User: The target is a bacterial plasmid stabilization system protein, and the binder is a nanobody.

Target sequence: MVIKYKPKFERELKTIFDFIAKDSLSRAREFRNELIAKIERTAQTPLICRKSINFDDESIRDLIFKSYVIPYAIENGAIYVLGIYKANEWQA

Starting nanobody: QVQLQESGGGLVQAGGSLRLSCAASGRTSSINAIGWFRQAPGKEREFVAAILIAYGFTKYVDSVKGRFTISRDNSKNTVYLEMNSLKPEDTAVYYCGAVVSLPISMTNPARFDYWGQGTQVTVSS

Predicted starting complex, target first:
């Protein structure tokens, strides 16, 4: 399934990346690579993740990666990766 | 709290175009989604299109896909519905609605917290 990354996800990931990179650039790169790989695997079976807690829509799902939640939407044969936030810090 | 005002409705021939506007005022930073719904006489209010404000993600009812486009002006609290290739079955009062409460629904009118007054769209054959 085609994966489309929304700008909010890209901005939020950059913020997380930069935070990790203050301690270790290597760890930041590993985090991003592992996350992208998990998103790509999820695109193979997009309904396997739970329904997103913040949405009343079956087509919006939450991918859990470490302590982060990645909401994504399934629409028109594609996955739209909407954002990424730490589990108790959601912003619409 | 939040006020919504639609504009841009009118009479148009089949195949024509209209652009609806939904201007939001008040506590607009609390808005999670804006949606367009329509209601023909004797029918229930039907989902047309919606946008998740923070994400820019859009959804459409199947009957308008490829013909209608929902968009947002980043500098204004305004959401647009560009309607092209209009058909007589598109005739209805069009309402914009706003979701401020969780959980967010893009398509269920019962989940929308605020509504505009509506604007009539009439498509003649």
């Amino acid at each position: 399934m085609v994966i489309k990354y929304k700008p909010k996800f890209e901005r939020e990931l950059k913020t997380i990346f930069d935070f990790i990179a203050k301690d270790s650039l290597s760890r930041a790169r590993e985090f991003r690579n592992e996350l992208i790989a998990k998103i790509e695997r999820t695109a193979q079976t997009p309904l396997i993740c739970r329904k997103s807690i913040n949405f009343d829509d079956e087509s919006i799902r939450d991918l859990i990666f470490k302590s982060y939640v990645i909401p994504y939407a399934i629409e028109n044969g594609a996955i739209y990766v909407l954002g990424i936030y730490k589990a108790n810090e959601w912003q619409a | 709290q939040v006020q919504l005002q639609e504009s841009g409705g009118g009479l148009v021939q089949a195949g024509g175009s209209l652009r609806l506007s939904c201007a939001a005022s008040g506590r607009t930073s609390s808005i999670n989604a804006i949606g367009w719904f329509r209601q023909a006489p004797g029918k229930e209010r039907e989902f047309v299109a919606a946008i998740l404000i923070a994400y820019g993600f859009t959804k459409y009812v199947d009957s308008v896909k490829g013909r209608f486009t929902i968009s947002r002006d980043n500098s204004k609290n305004t959401v647009y519905l560009e309607m092209n290739s209009l058909k007589p079955e598109d005739t209805a009062v069009y309402y914009c609605g706003a979701v401020v409460s969780l959980p967010i629904s893009m398509t269920n009118p019962a989940r929308f917290d605020y509504w505009g007054q509506g604007t009539q769209v009439t498509v003649s054959s």

Where is the site?

Model: It spans the target's Lys6 and Lys8, a loop around Phe55, strand residues Ala73, Glu75 and Tyr80, and the stretch from Leu82 to Ala92. Structures and outcomes here all come from computation, with no affinities measured. Numbering is sequential along each chain. Every mutation is in the nanobody and is compared with the parent, the best design so far.

User: Would Leu52Pro/Gly56Val/Phe57Tyr outcompete the starting design?

Model: No, it is predicted to lose badly, with no reliable pose. In the parent's CDR2, Leu52 rests on target Phe55, Gly56 makes a backbone hydrogen bond to target Lys6, and Phe57 lies against target Ala73, Glu75, Tyr80 and Leu82. Proline might distort the loop, or the added hydroxyl might fit poorly, but no mutation is isolated.

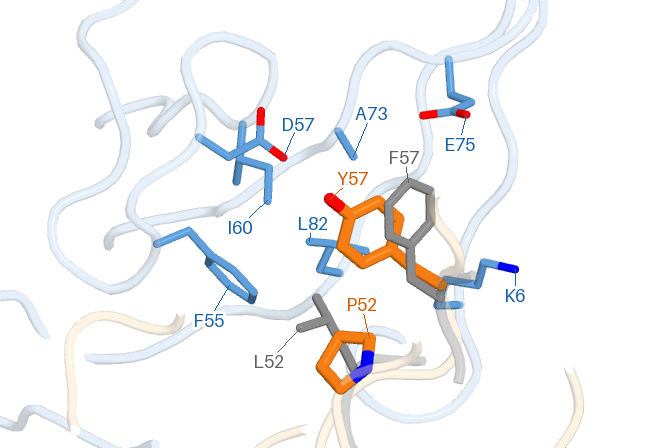
Leu52Pro and Phe57Tyr near target Lys6, Phe55, Glu75 and Leu82, with old side chains gray, new ones orange and target residues blue. The close-ups each come from a single predicted structure, whose polar contacts are dashed; only those that persist from model to model count as bonds in the text.

User: Should Ser105Glu be avoided?

Model: Yes, predicted binding drops sharply, and no dependable pose emerges. Ser105 in CDR3 only grazes target Asp56. Glutamate could be repelled by that acid, or simply be too large.

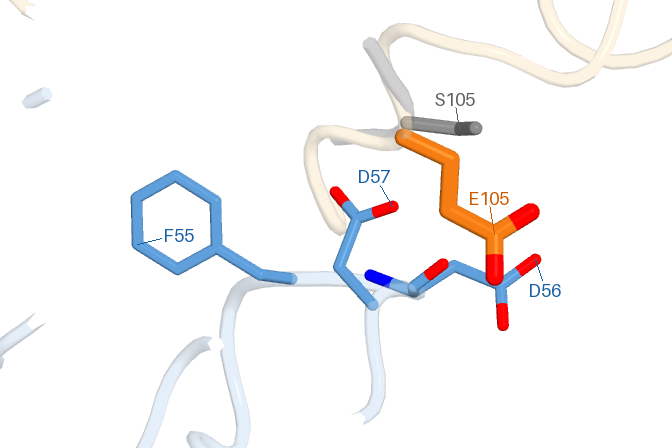
Ser105Glu laid onto the parent's pose, near target Phe55, Asp56 and Asp57.

User: Does Gly56Leu/Thr58Ser/Thr107His leave predicted binding unchanged?

Model: No, it goes up, and this becomes the parent. Leu56 keeps the backbone bond to target Lys6, position 58 has no lasting contact either way, and His107 in CDR3 reaches target Asp57, which threonine does not. That added contact may help, though the credit cannot be divided.

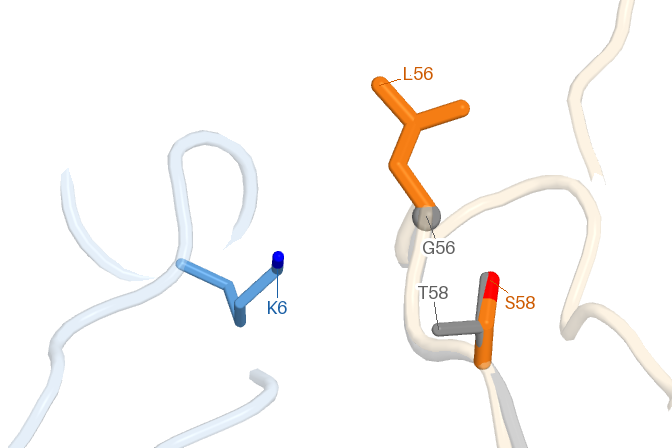
Gly56Leu and Thr58Ser, with target Lys6.

User: Is binding preserved with Tyr55Val?

Model: No, it is predicted to be reduced. The nanobody's Tyr55 packs against target Lys8, Phe55 and Leu82 and hydrogen-bonds to target Trp90. Valine keeps Lys8 and Leu82 and adds Lys6, but loses the other two, apparently a poor trade in this parent.

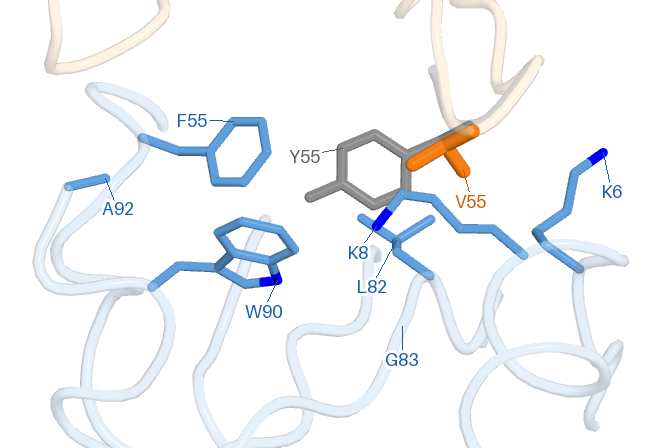
Tyr55Val among target Lys6, Lys8, Phe55, Leu82 and Trp90.

User: Should Tyr55Asn be considered a downgrade?

Model: Yes, a large predicted downgrade. Asparagine touches target Lys6 and bonds to the backbone of target Leu82, but gives up tyrosine's contacts. The nanobody's Leu56 also loses its bond to target Lys6, and its Ile104 leaves target Trp90. A small polar group seems to suit this partly hydrophobic spot less well than valine.

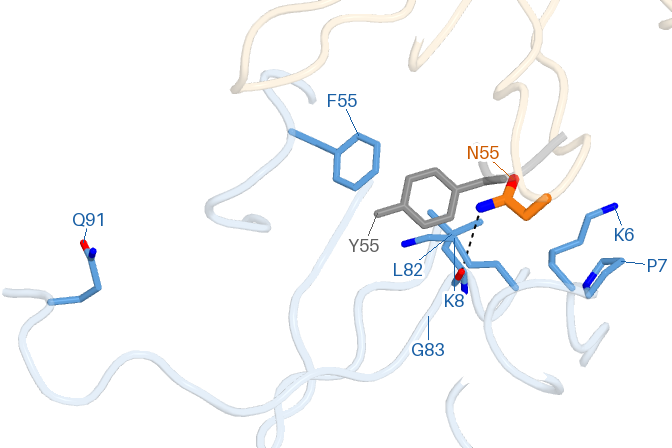
Tyr55Asn among target Lys6, Lys8, Phe55 and Leu82.

User: Would Ser105Lys outcompete the parent?

Model: No, it is expected to lose heavily, and its placement is uncertain. Lysine might seem a natural partner for target Asp56, which serine just brushes. Since both charges fare badly, side-chain size or loop shape is a likelier explanation than repulsion alone.

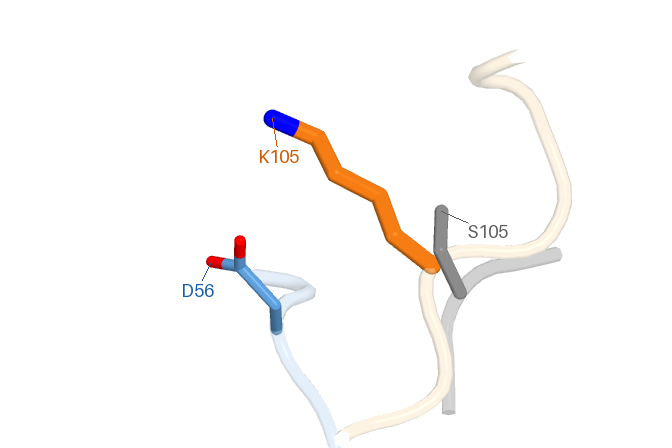
Ser105Lys beside target Asp56.

User: Is Ile104Phe one to avoid?

Model: Yes, modelled binding falls steeply, leaving no trustworthy pose. Ile104 in CDR3 pairs its backbone with those of target Asn54 and Asp56 while packing against target Phe55 and Trp90. A bulky ring may push that pairing out of alignment.

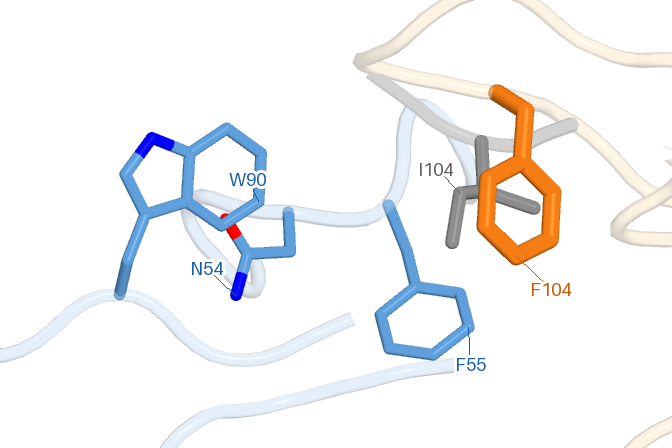
Ile104Phe near target Asn54, Phe55 and Trp90.

User: Does Tyr55Val/Leu102Arg/Arg111Lys leave binding as it is?

Model: No, predicted binding rises, making this the new parent. In CDR3, Leu102 only packs against target Trp90, whereas Arg102 forms a salt bridge with target Glu89 and hydrogen bonds to target Asn54 and the Trp90 backbone. Val55 again gives up tyrosine's contacts with target Phe55 and Trp90, but now both it and the nanobody's Ala54 pair with the backbone of target Ala92.

There are costs: Lys111 lacks arginine's salt bridge to target Asp56, and the nanobody's Ile104 leaves target Trp90. Because Tyr55Val alone is unfavorable, the gain seems to depend on its companions, plausibly Arg102.

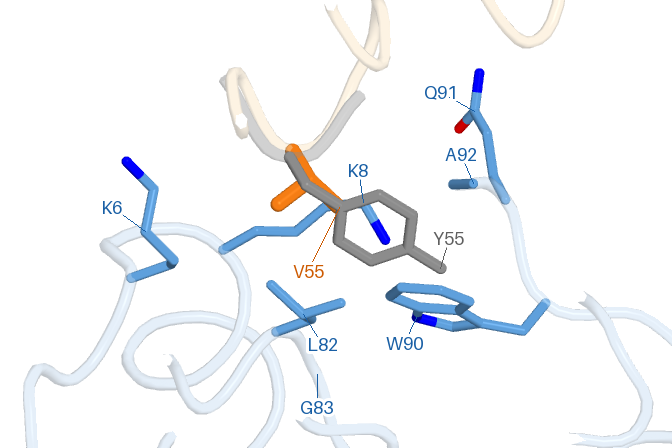
Tyr55Val among target Lys6, Lys8, Leu82, Trp90 and Ala92.

User: Does binding hold up with Phe57Ala?

Model: No, it is greatly reduced in the prediction, with no settled pose. A methyl group cannot cover target Ala73, Glu75, Tyr80 and Leu82 as the ring does, which suggests that Phe57 is an anchor.

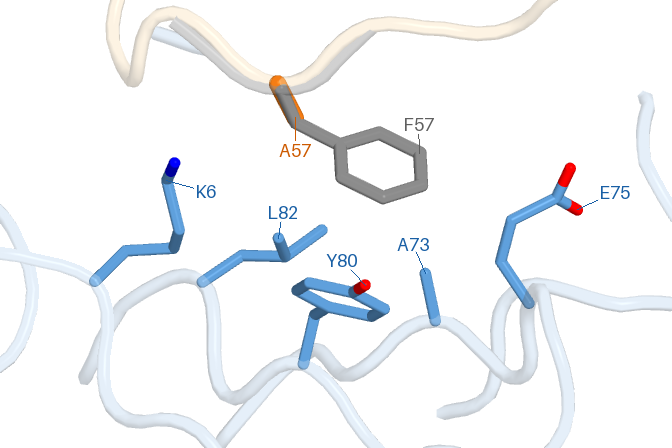
Phe57Ala laid onto the parent's pose, near target Ala73, Glu75, Tyr80 and Leu82.

User: Is Arg102Thr/Pro103Thr/Ile104Phe a downgrade?

Model: Yes, a severe predicted downgrade, without a credible pose. Threonine cannot reproduce Arg102's salt bridge to target Glu89, and the rigid Pro103, which sits against target Phe55 and Asp56, is gone. Ile104Phe is already damaging alone in an earlier parent, so the threonines' share is unknown.

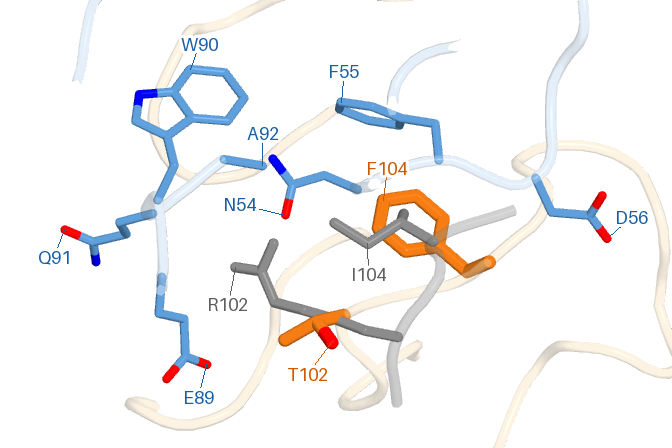
Arg102Thr and Ile104Phe laid onto the parent's pose, near target Asn54, Phe55, Glu89 and Trp90.

User: Would Val55Tyr/Leu56Gly/Lys111Arg beat the parent?

Model: No, it would plausibly lose, according to the prediction. Tyr55 regains target Phe55 and Trp90, Arg111 restores the salt bridge to target Asp56, and Gly56 keeps the bond to target Lys6. However, both backbone pairings with target Ala92 disappear, as does the bond from the nanobody's Arg102 to target Asn54. Those may be worth more than the recovered contacts.

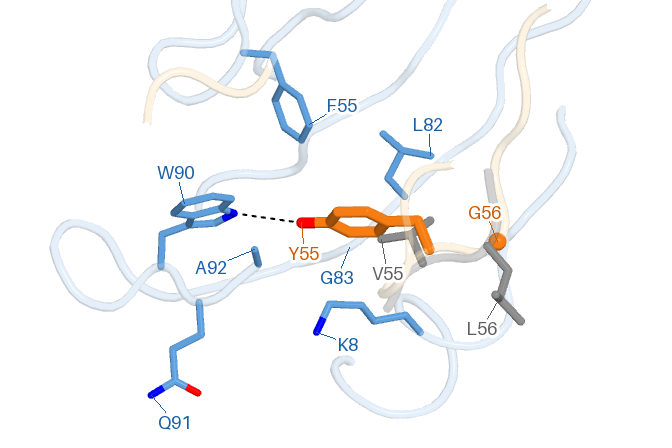
Val55Tyr and Leu56Gly, with target Lys8, Phe55, Leu82, Trp90 and Ala92.

User: Should Phe57Tyr/Pro103Thr/Ile104Thr be avoided?

Model: Yes, computed binding plunges, and the pose is unresolved. This adds a hydroxyl to the ring lying on target Tyr80 and Leu82, and puts polar side chains at two CDR3 positions touching target Phe55. Disturbed hydrophobic packing is a reasonable guess, but any of the three could be responsible.

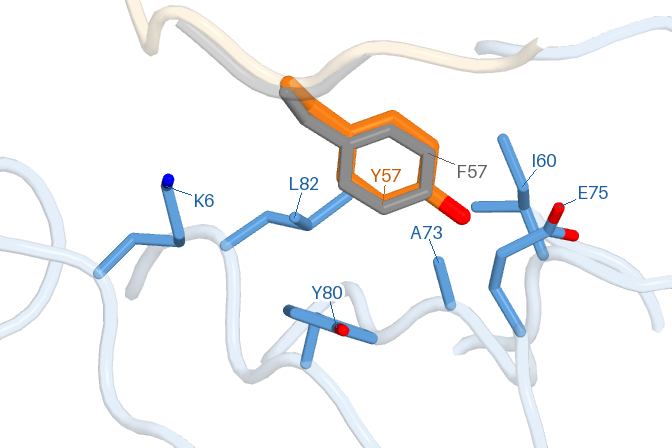
Phe57Tyr laid onto the parent's pose, near target Ala73, Glu75, Tyr80 and Leu82.

User: Is binding unchanged by Leu52Phe/Ala54Glu/Ser105Gly?

Model: No, it is predicted to go far down, with no convincing pose. In the parent, Leu52 meets target Phe55, Ala54 nestles against target Lys8 and Gln91, and Ser105 skims target Asp56. Crowding in CDR2 or a looser CDR3 could each explain it.

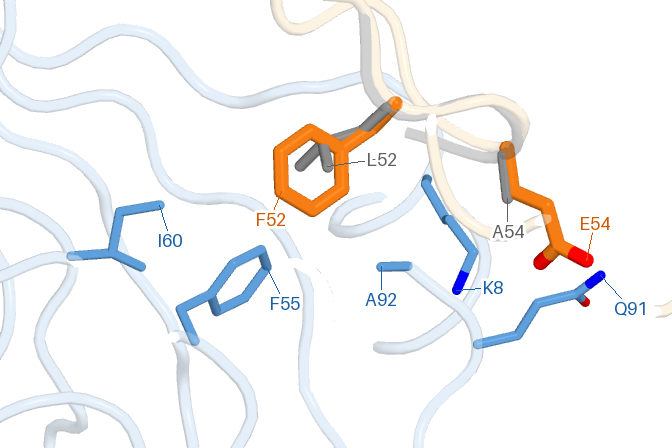
Leu52Phe and Ala54Glu laid onto the parent's pose, near target Lys8, Phe55, Gln91 and Ala92.

User: Is binding preserved with Ile53Trp?

Model: Preserved and improved, by prediction, so it becomes the parent. Both isoleucine and tryptophan at this CDR2 position make only glancing contact with target Ala92, so the contacts do not explain the gain.

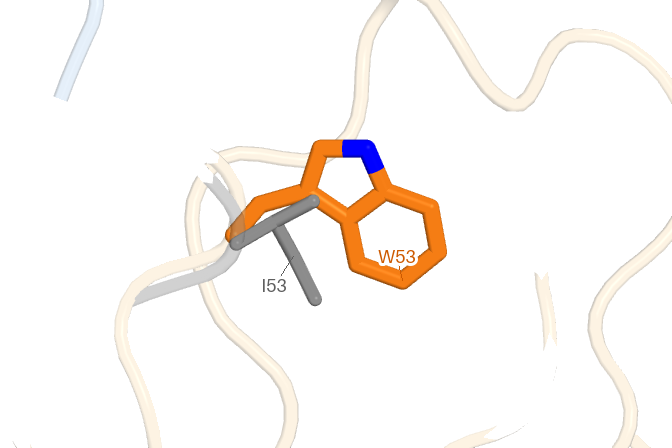
Ile53Trp, with no target residue close enough to be drawn.

User: Does Leu52Arg count as a downgrade?

Model: Yes, a major one in the prediction, which finds no reliable pose. Leucine offers target Phe55 a compact nonpolar surface, and a long, charged side chain probably cannot be accommodated there.

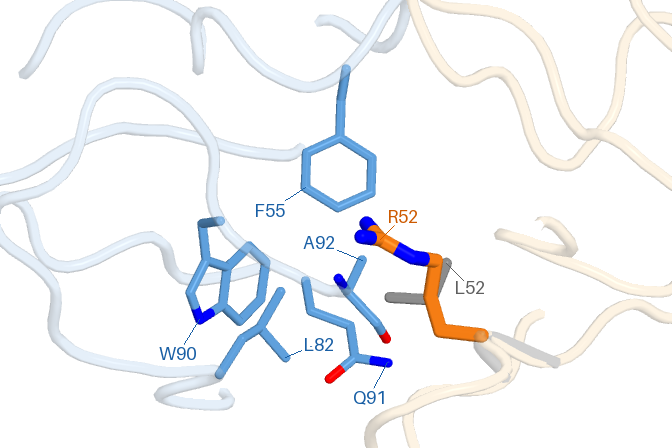
Leu52Arg laid onto the parent's pose, near target Phe55, Leu82 and Trp90.

User: Would Ala54Asn outcompete the parent?

Model: Plausibly not; their predicted binding is evenly matched, and the parent stays. Asparagine keeps the contact with target Lys8 and trades packing on target Gln91 for packing on Ala92. The backbone pairing with target Ala92 survives, which may explain the tolerance.

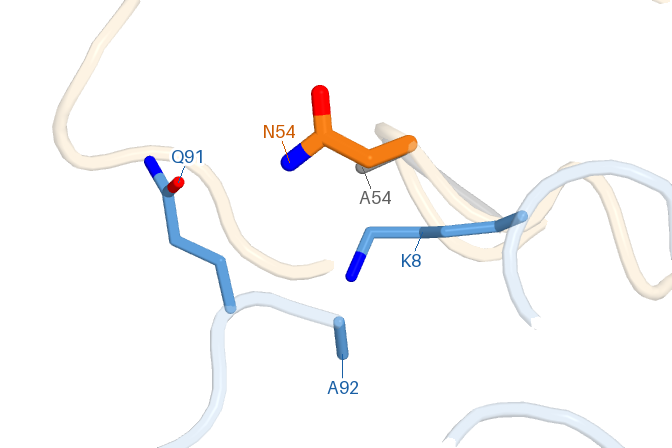
Ala54Asn beside target Lys8, Gln91 and Ala92.

User: Which design is best overall?

Model: The one carrying Ile53Trp/Tyr55Val/Gly56Leu/Thr58Ser/Leu102Arg/Thr107His/Arg111Lys. It is predicted to bind far better than the start, with a confidently modelled interface.

Final nanobody: QVQLQESGGGLVQAGGSLRLSCAASGRTSSINAIGWFRQAPGKEREFVAAILWAVLFSKYVDSVKGRFTISRDNSKNTVYLEMNSLKPEDTAVYYCGAVVSRPISMHNPAKFDYWGQGTQVTVSS

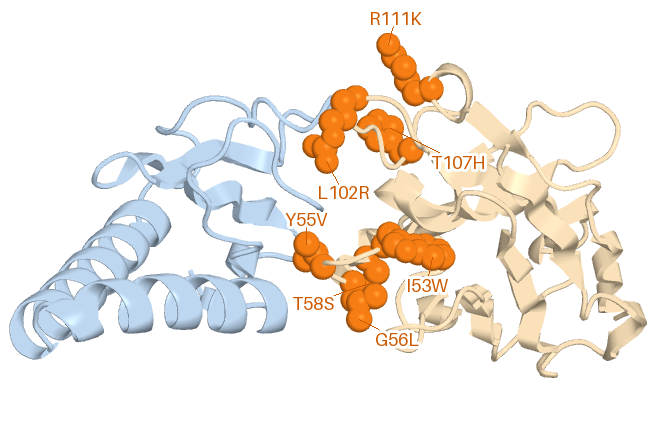
The final complex, with the target pale blue, the nanobody pale orange and side chains that differ from the start as orange spheres.

User: What does this target want from a binder?

Model: The predictions favor a hydrophobic center held by backbone pairing. The nanobody's Phe57 covers the patch around target Tyr80 and Leu82, while its Leu52, Pro103 and Ile104 meet target Phe55. Ile104 also pairs with the backbone of target Asn54 and Asp56.

Small residues at nanobody positions 54 and 55 pair with target Ala92, although Val55 is favored only in combination, alongside Arg102, which reaches target Glu89. Trp53 is favored for unclear reasons. The nanobody's Lys59 and framework Lys65 complement target Asp57 and Glu75, but are untested by mutation.

The predictions argue against arginine at nanobody position 52, asparagine at 55, shrinking Phe57 to alanine, phenylalanine at 104, and long charged side chains of either sign in place of Ser105.